# Fitting a Nanobody to an Hpt Domain Protein

Our target is an Hpt domain-containing protein from Parabacteroides merdae. The site is mostly helical, with a short stretch of loop, and mixes charged and hydrophobic side chains.

Target: MLGLFVSESRKDIDRLSAAVKEKDSREIISILHRNLPLWETVRLDYPVAVLRVLVKSDAGQWEDEEYVKIEKIIDAVRELISYAELMRKERQE

Starting nanobody: QVQLQESGGGLVQAGSSLRLACAATGSISRLLKMGWYRQAPGKQRGMVAIIYRLGRILYADSVKGRFTISRDNAKNTVYLQMNSLKPEDTATYYCHAVRENRYSTSGDEYDYWGQGTQVTVSS

Predicted starting complex, target first:
Amino acid sequence: MLGLFVSESRKDIDRLSAAVKEKDSREIISILHRNLPLWETVRLDYPVAVLRVLVKSDAGQWEDEEYVKIEKIIDAVRELISYAELMRKERQE
Amino acid sequence: QVQLQESGGGLVQAGSSLRLACAATGSISRLLKMGWYRQAPGKQRGMVAIIYRLGRILYADSVKGRFTISRDNAKNTVYLQMNSLKPEDTATYYCHAVRENRYSTSGDEYDYWGQGTQVTVSS
Repeated sequence: MLGLFVSESRKDIDRLSAAVKEKDSREIISILHRNLPLWETVRLDYPVAVLRVLVKSDAGQWEDEEYVKIEKIIDAVRELISYAELMRKERQE
Repeated sequence: QVQLQESGGGLVQAGSSLRLACAATGSISRLLKMGWYRQAPGKQRGMVAIIYRLGRILYADSVKGRFTISRDNAKNTVYLQMNSLKPEDTATYYCHAVRENRYSTSGDEYDYWGQGTQVTVSS
């Protein structure tokens, strides 16, 4: 479960960060849409309801507030990746 | 840059308690995690306890139930309460912090280490 989360989320999380810096809301929504099922399953430290609203939103209407929410999603995903990797390493030792 | 200052190490008898502190200063607004690693002579540096910015905590199995990590955000200080100390806990304990590179899209991170504090547990 967390292993799949780590492997799949690593593919997209750097792209998501780059898209936020470019304010490319269409790319952001595409990445969120692709990852939504898995991110719902692993229970991020970020409300899934906010994620679902963003995926359905009008990309042409995004303001700074939406991009701040994406930054928080990125923080939560990266933290869980780091946590999962350390937990796996500790169990292998 | 981030500076880490450790305190609280010492020589104690088995079964005793110690409390380590690590104060962080400098560019600390983007710290992702802080925690403790330890290294005994001839061993690799190993994770002891980590506290993440969003609140997740991870312990090494060897210390779980005996050690407690906590954080005082007002002081930017992380504590390690070490109870029921054993001779095998003898090591240099290093504070560790990780900061996000806010100018990188790849999620590059910067690692910072304290100078270490000695904990020696006699039988």

Every structure and binding effect here is predicted by computation, not measured. Numbering runs sequentially along each chain. Substitutions are always in the nanobody, and each mutant is compared with its parent sequence, the best design so far.

## 1. Positions 53, 105 and 106

True or false: serine in place of Arg53, proline in place of Thr105 and isoleucine in place of Ser106 weaken binding? True, predicted binding is far weaker. The parent's Arg53 pairs with target Asp75, and its Thr105 rests on target Ala18 and Lys21. The mutant cannot be placed reliably, so the cause is unclear.

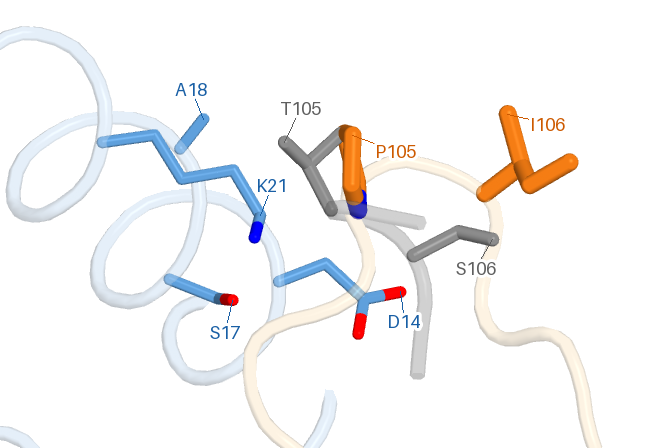
Proline at 105 and isoleucine at 106 (orange) overlay the old side chains (gray) near target Asp14, Ala18 and Lys21 (blue). Only one of the repeated predictions is pictured each time, with dashes for its possible hydrogen bonds; the discussion ignores those that don't recur across predictions.

## 2. Position 33

Which direction does affinity move with tyrosine in place of Lys33? Upward, in the prediction, and this mutant becomes the parent sequence. This CDR1 position trades a hydrogen bond to target Ser82 for packing against target Leu86, a hydrophobic neighbor that plausibly prefers a ring.

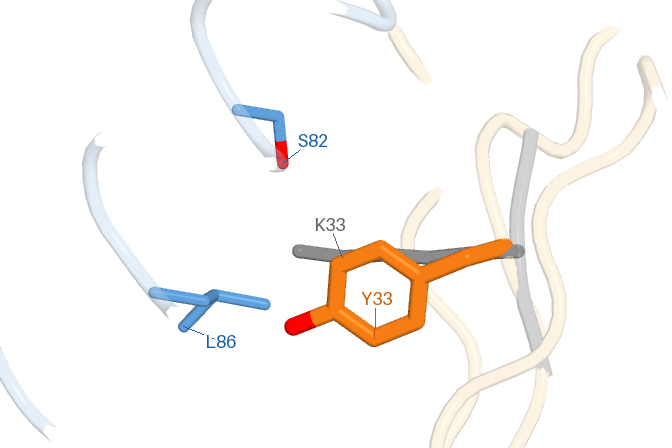
Tyrosine replaces Lys33 beside target Ser82 and Leu86.

## 3. Positions 32, 54 and 103

Is the mutant with valine in place of Leu32 and phenylalanine in place of both Leu54 and Tyr103 a poorer binder? Yes, predicted far poorer. Both leucines originally touch target Glu79, and the tyrosine meets target Lys21. Without a dependable structure, we cannot tell which change matters.

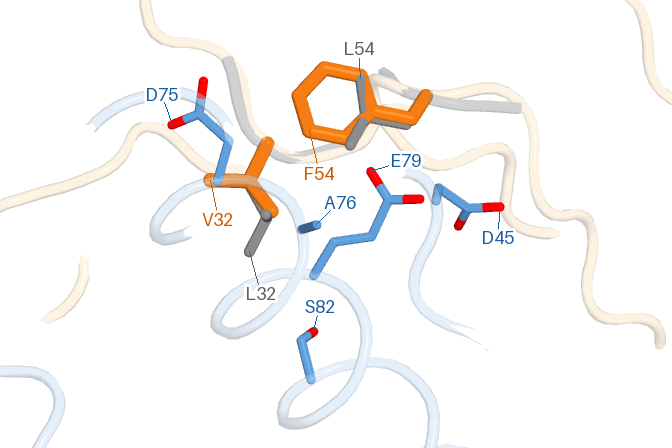
Phenylalanine at 54 and valine at 32, overlaid near target Asp45, Ala76 and Glu79.

## 4. Positions 33, 54 and 103

How do proline in place of Tyr33, phenylalanine in place of Leu54 and histidine in place of Tyr103 compare with the parent sequence? Predicted affinity falls far short, and no clear arrangement emerges. Binder Leu54 nestles against target Asp45, Ala76 and Glu79. Phenylalanine may crowd that spot, but it is never tested alone.

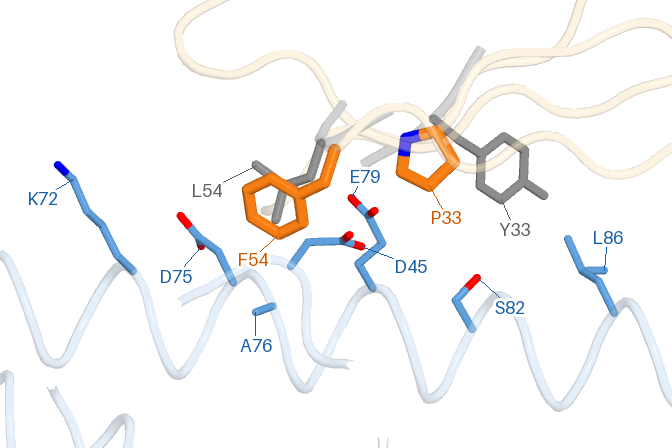
Phenylalanine at 54 and proline at 33, overlaid near target Asp45, Glu79 and Leu86.

## 5. Position 106

Can you predict how isoleucine in place of Ser106 affects complex formation? It is predicted to be about unchanged, so the parent stays. Serine has no steady partner, while isoleucine reaches target Ile13, Asp14, Arg78 and Ile81. Extra contacts alone do not guarantee a gain.

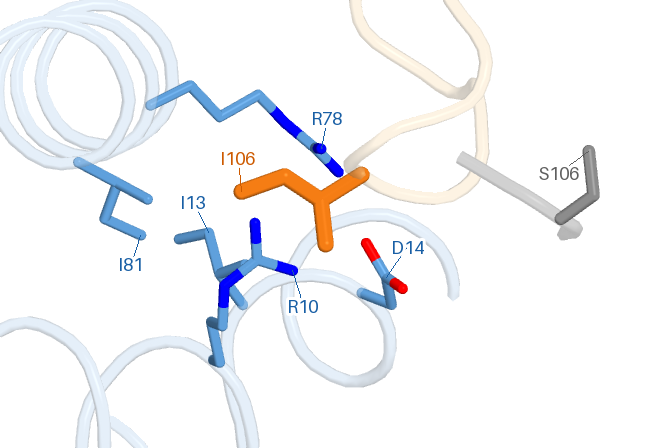
Isoleucine at 106, with the old serine overlaid, near target Ile13, Asp14 and Ile81.

## 6. Position 100

How would glutamine in place of Glu100 change the interaction? It likely wouldn't, by the computation, and the parent stays. Neutralizing this CDR3 residue removes a like charge near target Asp75 but reduces a salt bridge with target Arg78 to packing. The effects may cancel.

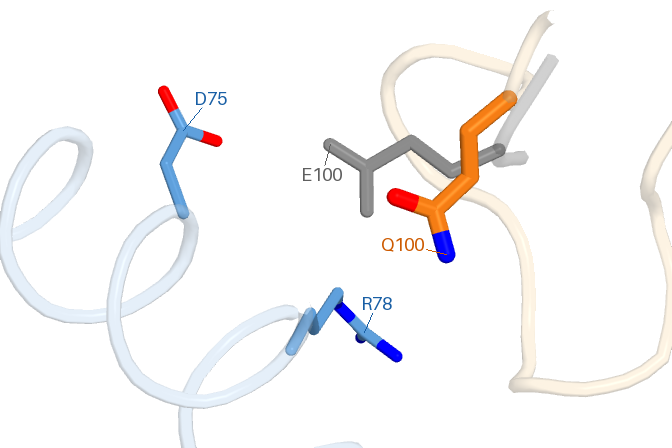
Glutamine replaces Glu100 near target Asp75 and Arg78.

## 7. Position 52

True or false: arginine in place of Tyr52 makes a weaker binder? True, it is predicted to be much weaker. This CDR2 tyrosine lies against target Glu79, Ser82 and Tyr83, hydrogen bonding with the latter two. Arginine yields no trustworthy placement and probably cannot reproduce that fit.

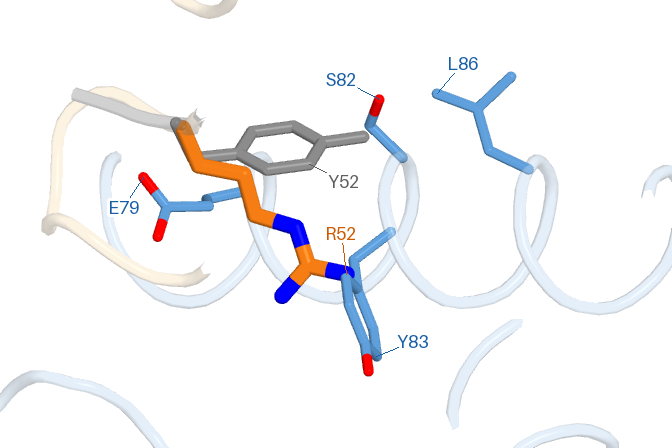
Arginine overlaid on Tyr52 near target Glu79, Ser82 and Tyr83.

## 8. Position 52

Which way does affinity move with phenylalanine in place of Tyr52? Downward, as modelled. The ring keeps its packing and adds target Leu86, but the hydrogen bonds vanish, as does binder Arg53's salt bridge to target Asp75. Since arginine fares worse still, both ring and hydroxyl appear useful.

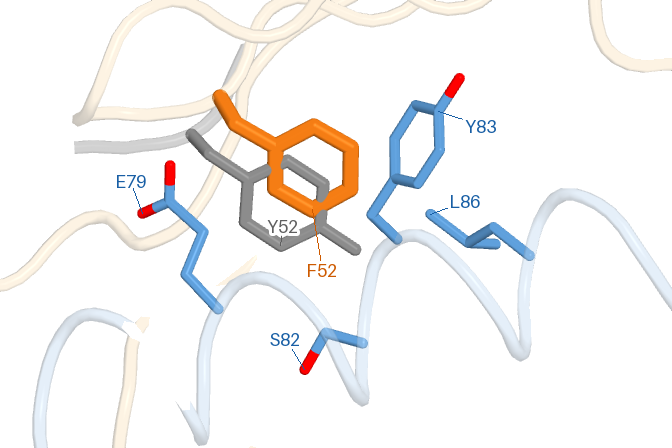
Phenylalanine replaces Tyr52 beside target Ser82, Tyr83 and Leu86.

## 9. Position 103

Does arginine in place of Tyr103 give a poorer binder? Yes, far poorer in the prediction. The tyrosine leans on target Lys21, where a second positive charge may be repelled, though no reliable structure confirms this.

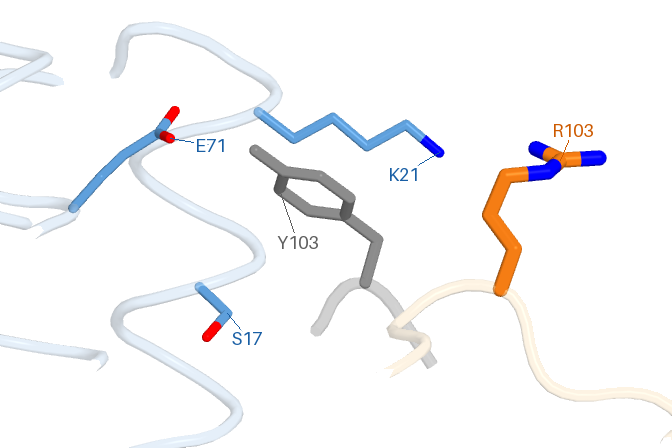
Arginine overlaid on Tyr103 near target Ser17, Lys21 and Glu71.

## 10. Positions 53, 100 and 106

How do serine in place of Arg53, glutamine in place of Glu100 and isoleucine in place of Ser106 compare with the parent sequence? The mutant outperforms it in predicted affinity, and all three substitutions carry forward.

Position 53 surrenders its salt bridge to target Asp75, while position 100 sheds its negative charge near that same residue and rests against target Arg78. The isoleucine settles among target Arg10, Ile13, Asp14, Arg78 and Ile81, and binder Tyr103 gains target Ser17, Val20 and Glu71. Glutamine and isoleucine are each neutral alone, so the gain may come from serine or from the combination.

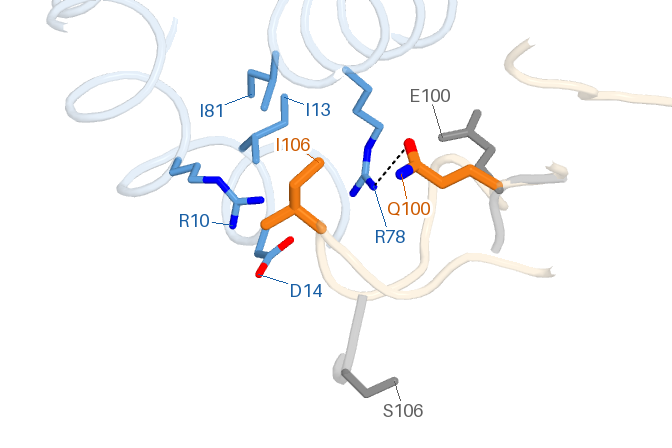
Isoleucine at 106 and glutamine at 100, with the parent overlaid, near target Ile13, Arg78 and Ile81.

## 11. Positions 32, 56 and 104

What happens to complex formation with phenylalanine in place of Leu32, serine in place of Arg56 and alanine in place of Ser104? It is predicted to be strongly disfavored. Binder Arg56 normally bonds to target Arg43's backbone and pairs with target Asp45. Serine lacks that reach and charge, but with three changes and no credible pose, blame is uncertain.

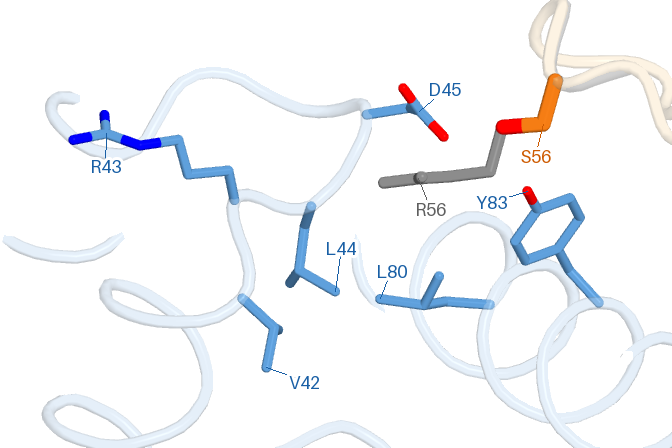
Serine overlaid on Arg56 near target Arg43, Asp45 and Tyr83.

## 12. Position 105

How would proline in place of Thr105 change the interaction? It is expected to weaken it greatly. Threonine only grazes target Asp14 and Arg78, so contacts explain little. Proline may distort CDR3, which could also account for the first mutant.

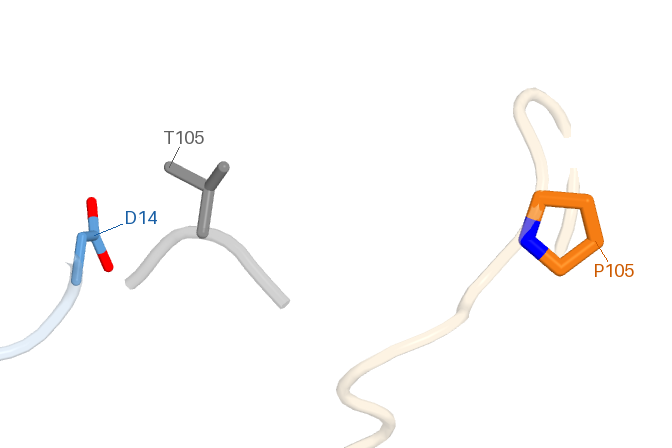
Proline overlaid on Thr105 near target Asp14.

## 13. Positions 50, 57 and 106

True or false: phenylalanine in place of Ile50, methionine in place of Ile57 and valine in place of Ile106 weaken binding? True, the computed loss is large. Positions 50 and 57 keep their partners, while the shorter valine loses target Arg78 and Ile81. That may contribute, but no substitution is isolated.

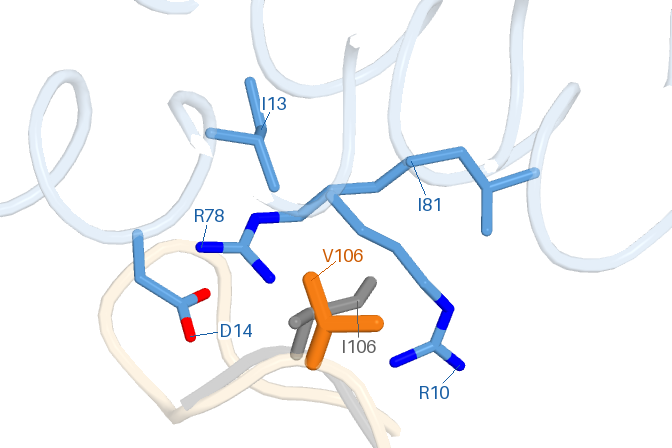
Valine replaces Ile106 near target Ile13, Arg78 and Ile81.

## 14. Position 104

Where does affinity go with glycine in place of Ser104? Sharply downward, in the prediction, with no settled pose. Serine's backbone hydrogen bonds to target Arg78. Glycine could make that bond too, so added loop flexibility is a plausible cause.

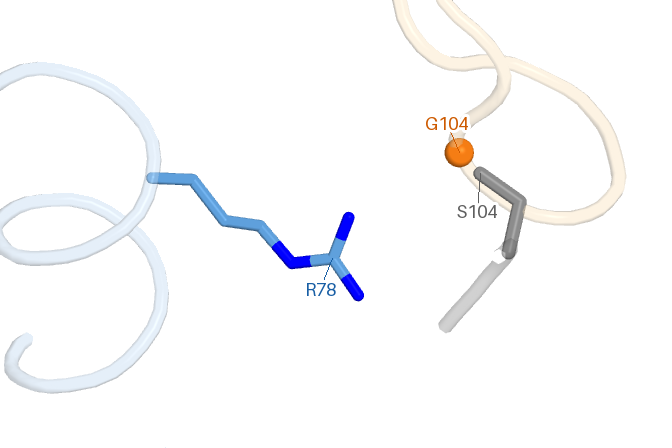
Glycine overlaid on Ser104 near target Arg78.

## 15. Position 57

Is the mutant with glycine in place of Ile57 a poorer binder? Yes, predicted much poorer. Isoleucine hardly reaches target Tyr83, yet without it the nanobody shifts and its Arg56 loses packing against target Asp45. The isoleucine may brace CDR2.

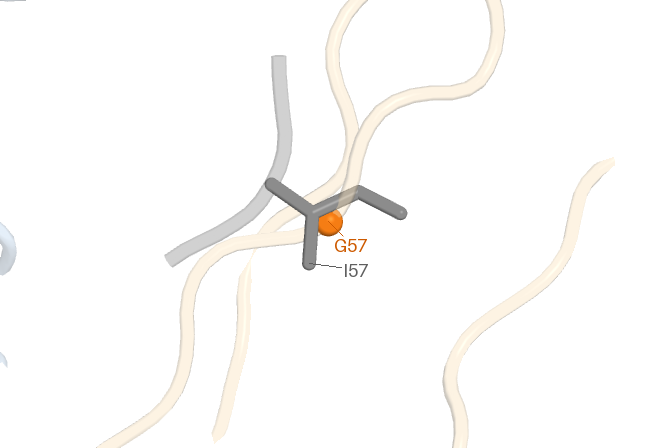
Glycine at 57, with the old isoleucine overlaid and no target residue close enough to draw.

## 16. Position 33

How does phenylalanine in place of Tyr33 compare with the parent sequence? Its predicted affinity falls far short, with no convincing placement. Only a hydroxyl is removed, and this parent's tyrosine merely brushes target Ser82. The contacts do not explain the loss, but a ring alone seems insufficient.

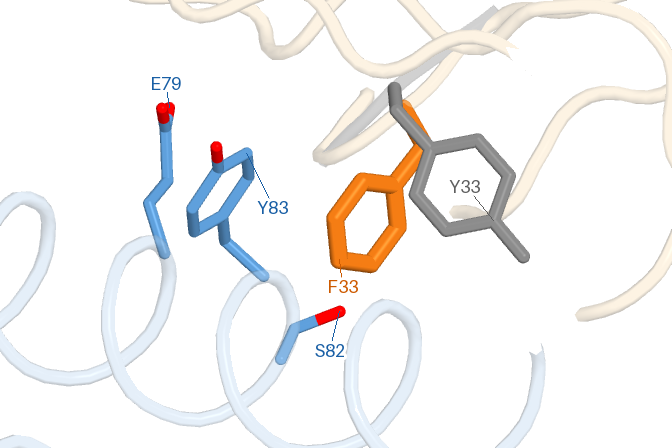
Phenylalanine overlaid on Tyr33 near target Glu79, Ser82 and Tyr83.

## 17. Position 105

What do you predict for complex formation with lysine in place of Thr105? It is computed to be strongly disfavored. Threonine's faint contacts offer no explanation. Since both lysine and proline leave the complex unresolved, threonine may support the loop's shape.

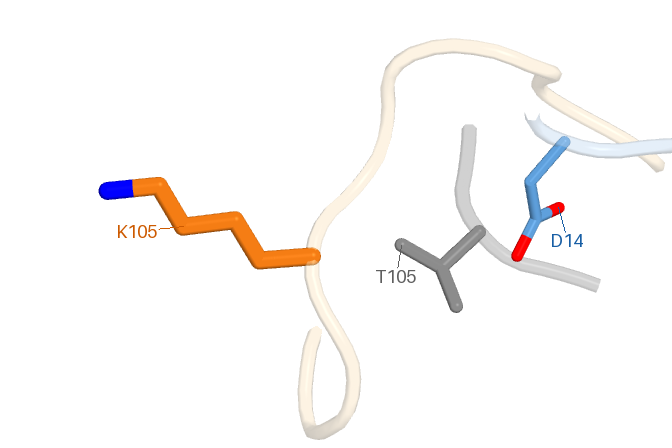
Lysine overlaid on Thr105 near target Asp14.

## 18. Positions 33, 52 and 106

How would proline in place of Tyr33 and methionine in place of both Tyr52 and Ile106 change the interaction? They would weaken it greatly, as modelled. Position 52 loses its hydrogen bonds, the nanobody shifts, and its Leu32, Met47 and Leu54 lose packing. New contacts, including binder Arg45's salt bridge to target Glu90, apparently cannot compensate.

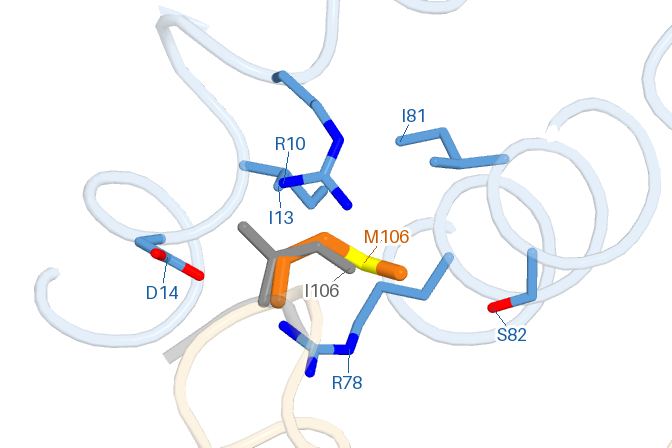
Methionine replaces Ile106 near target Arg10, Asp14 and Ile81.

## What this target wants

The best design is mutant 10, predicted to bind far better than the start. It carries Tyr33, Ser53, Gln100 and Ile106.

Final nanobody: QVQLQESGGGLVQAGSSLRLACAATGSISRLLYMGWYRQAPGKQRGMVAIIYSLGRILYADSVKGRFTISRDNAKNTVYLQMNSLKPEDTATYYCHAVRQNRYSTIGDEYDYWGQGTQVTVSS

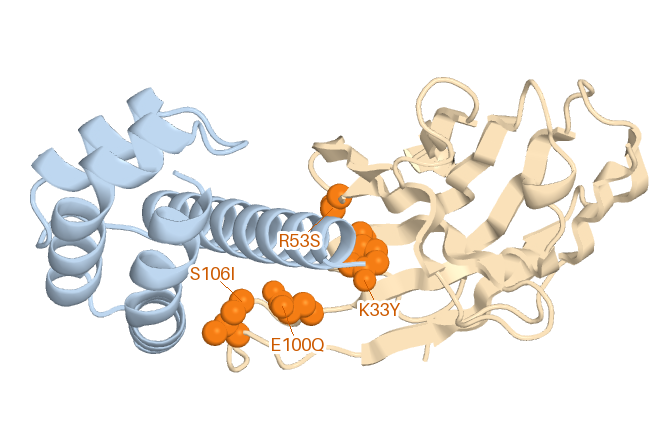
The final complex, with the target pale blue, the nanobody pale orange and its substituted side chains as orange spheres.

In CDR2, the predictions favor Tyr52, with ring and hydroxyl against target Ser82 and Tyr83. The modelled interface also rests on binder Arg56 pairing with target Asp45, and on leucine packing at 54 and 58. CDR1 favors tyrosine at 33.

In CDR3, Arg102 pairs with target Glu71 and Asp75, while binder Tyr103 lays its ring against target Val20 and Lys21. Hydrophobic isoleucine at 106 is favored together with neutral side chains at 53 and 100.

The predictions argue against removing the binder's hydroxyls at 33 or 52, and against arginine at 52 or 103, glycine at 57 or 104, and proline or lysine at 105. Even residues that scarcely meet the target can be costly to replace.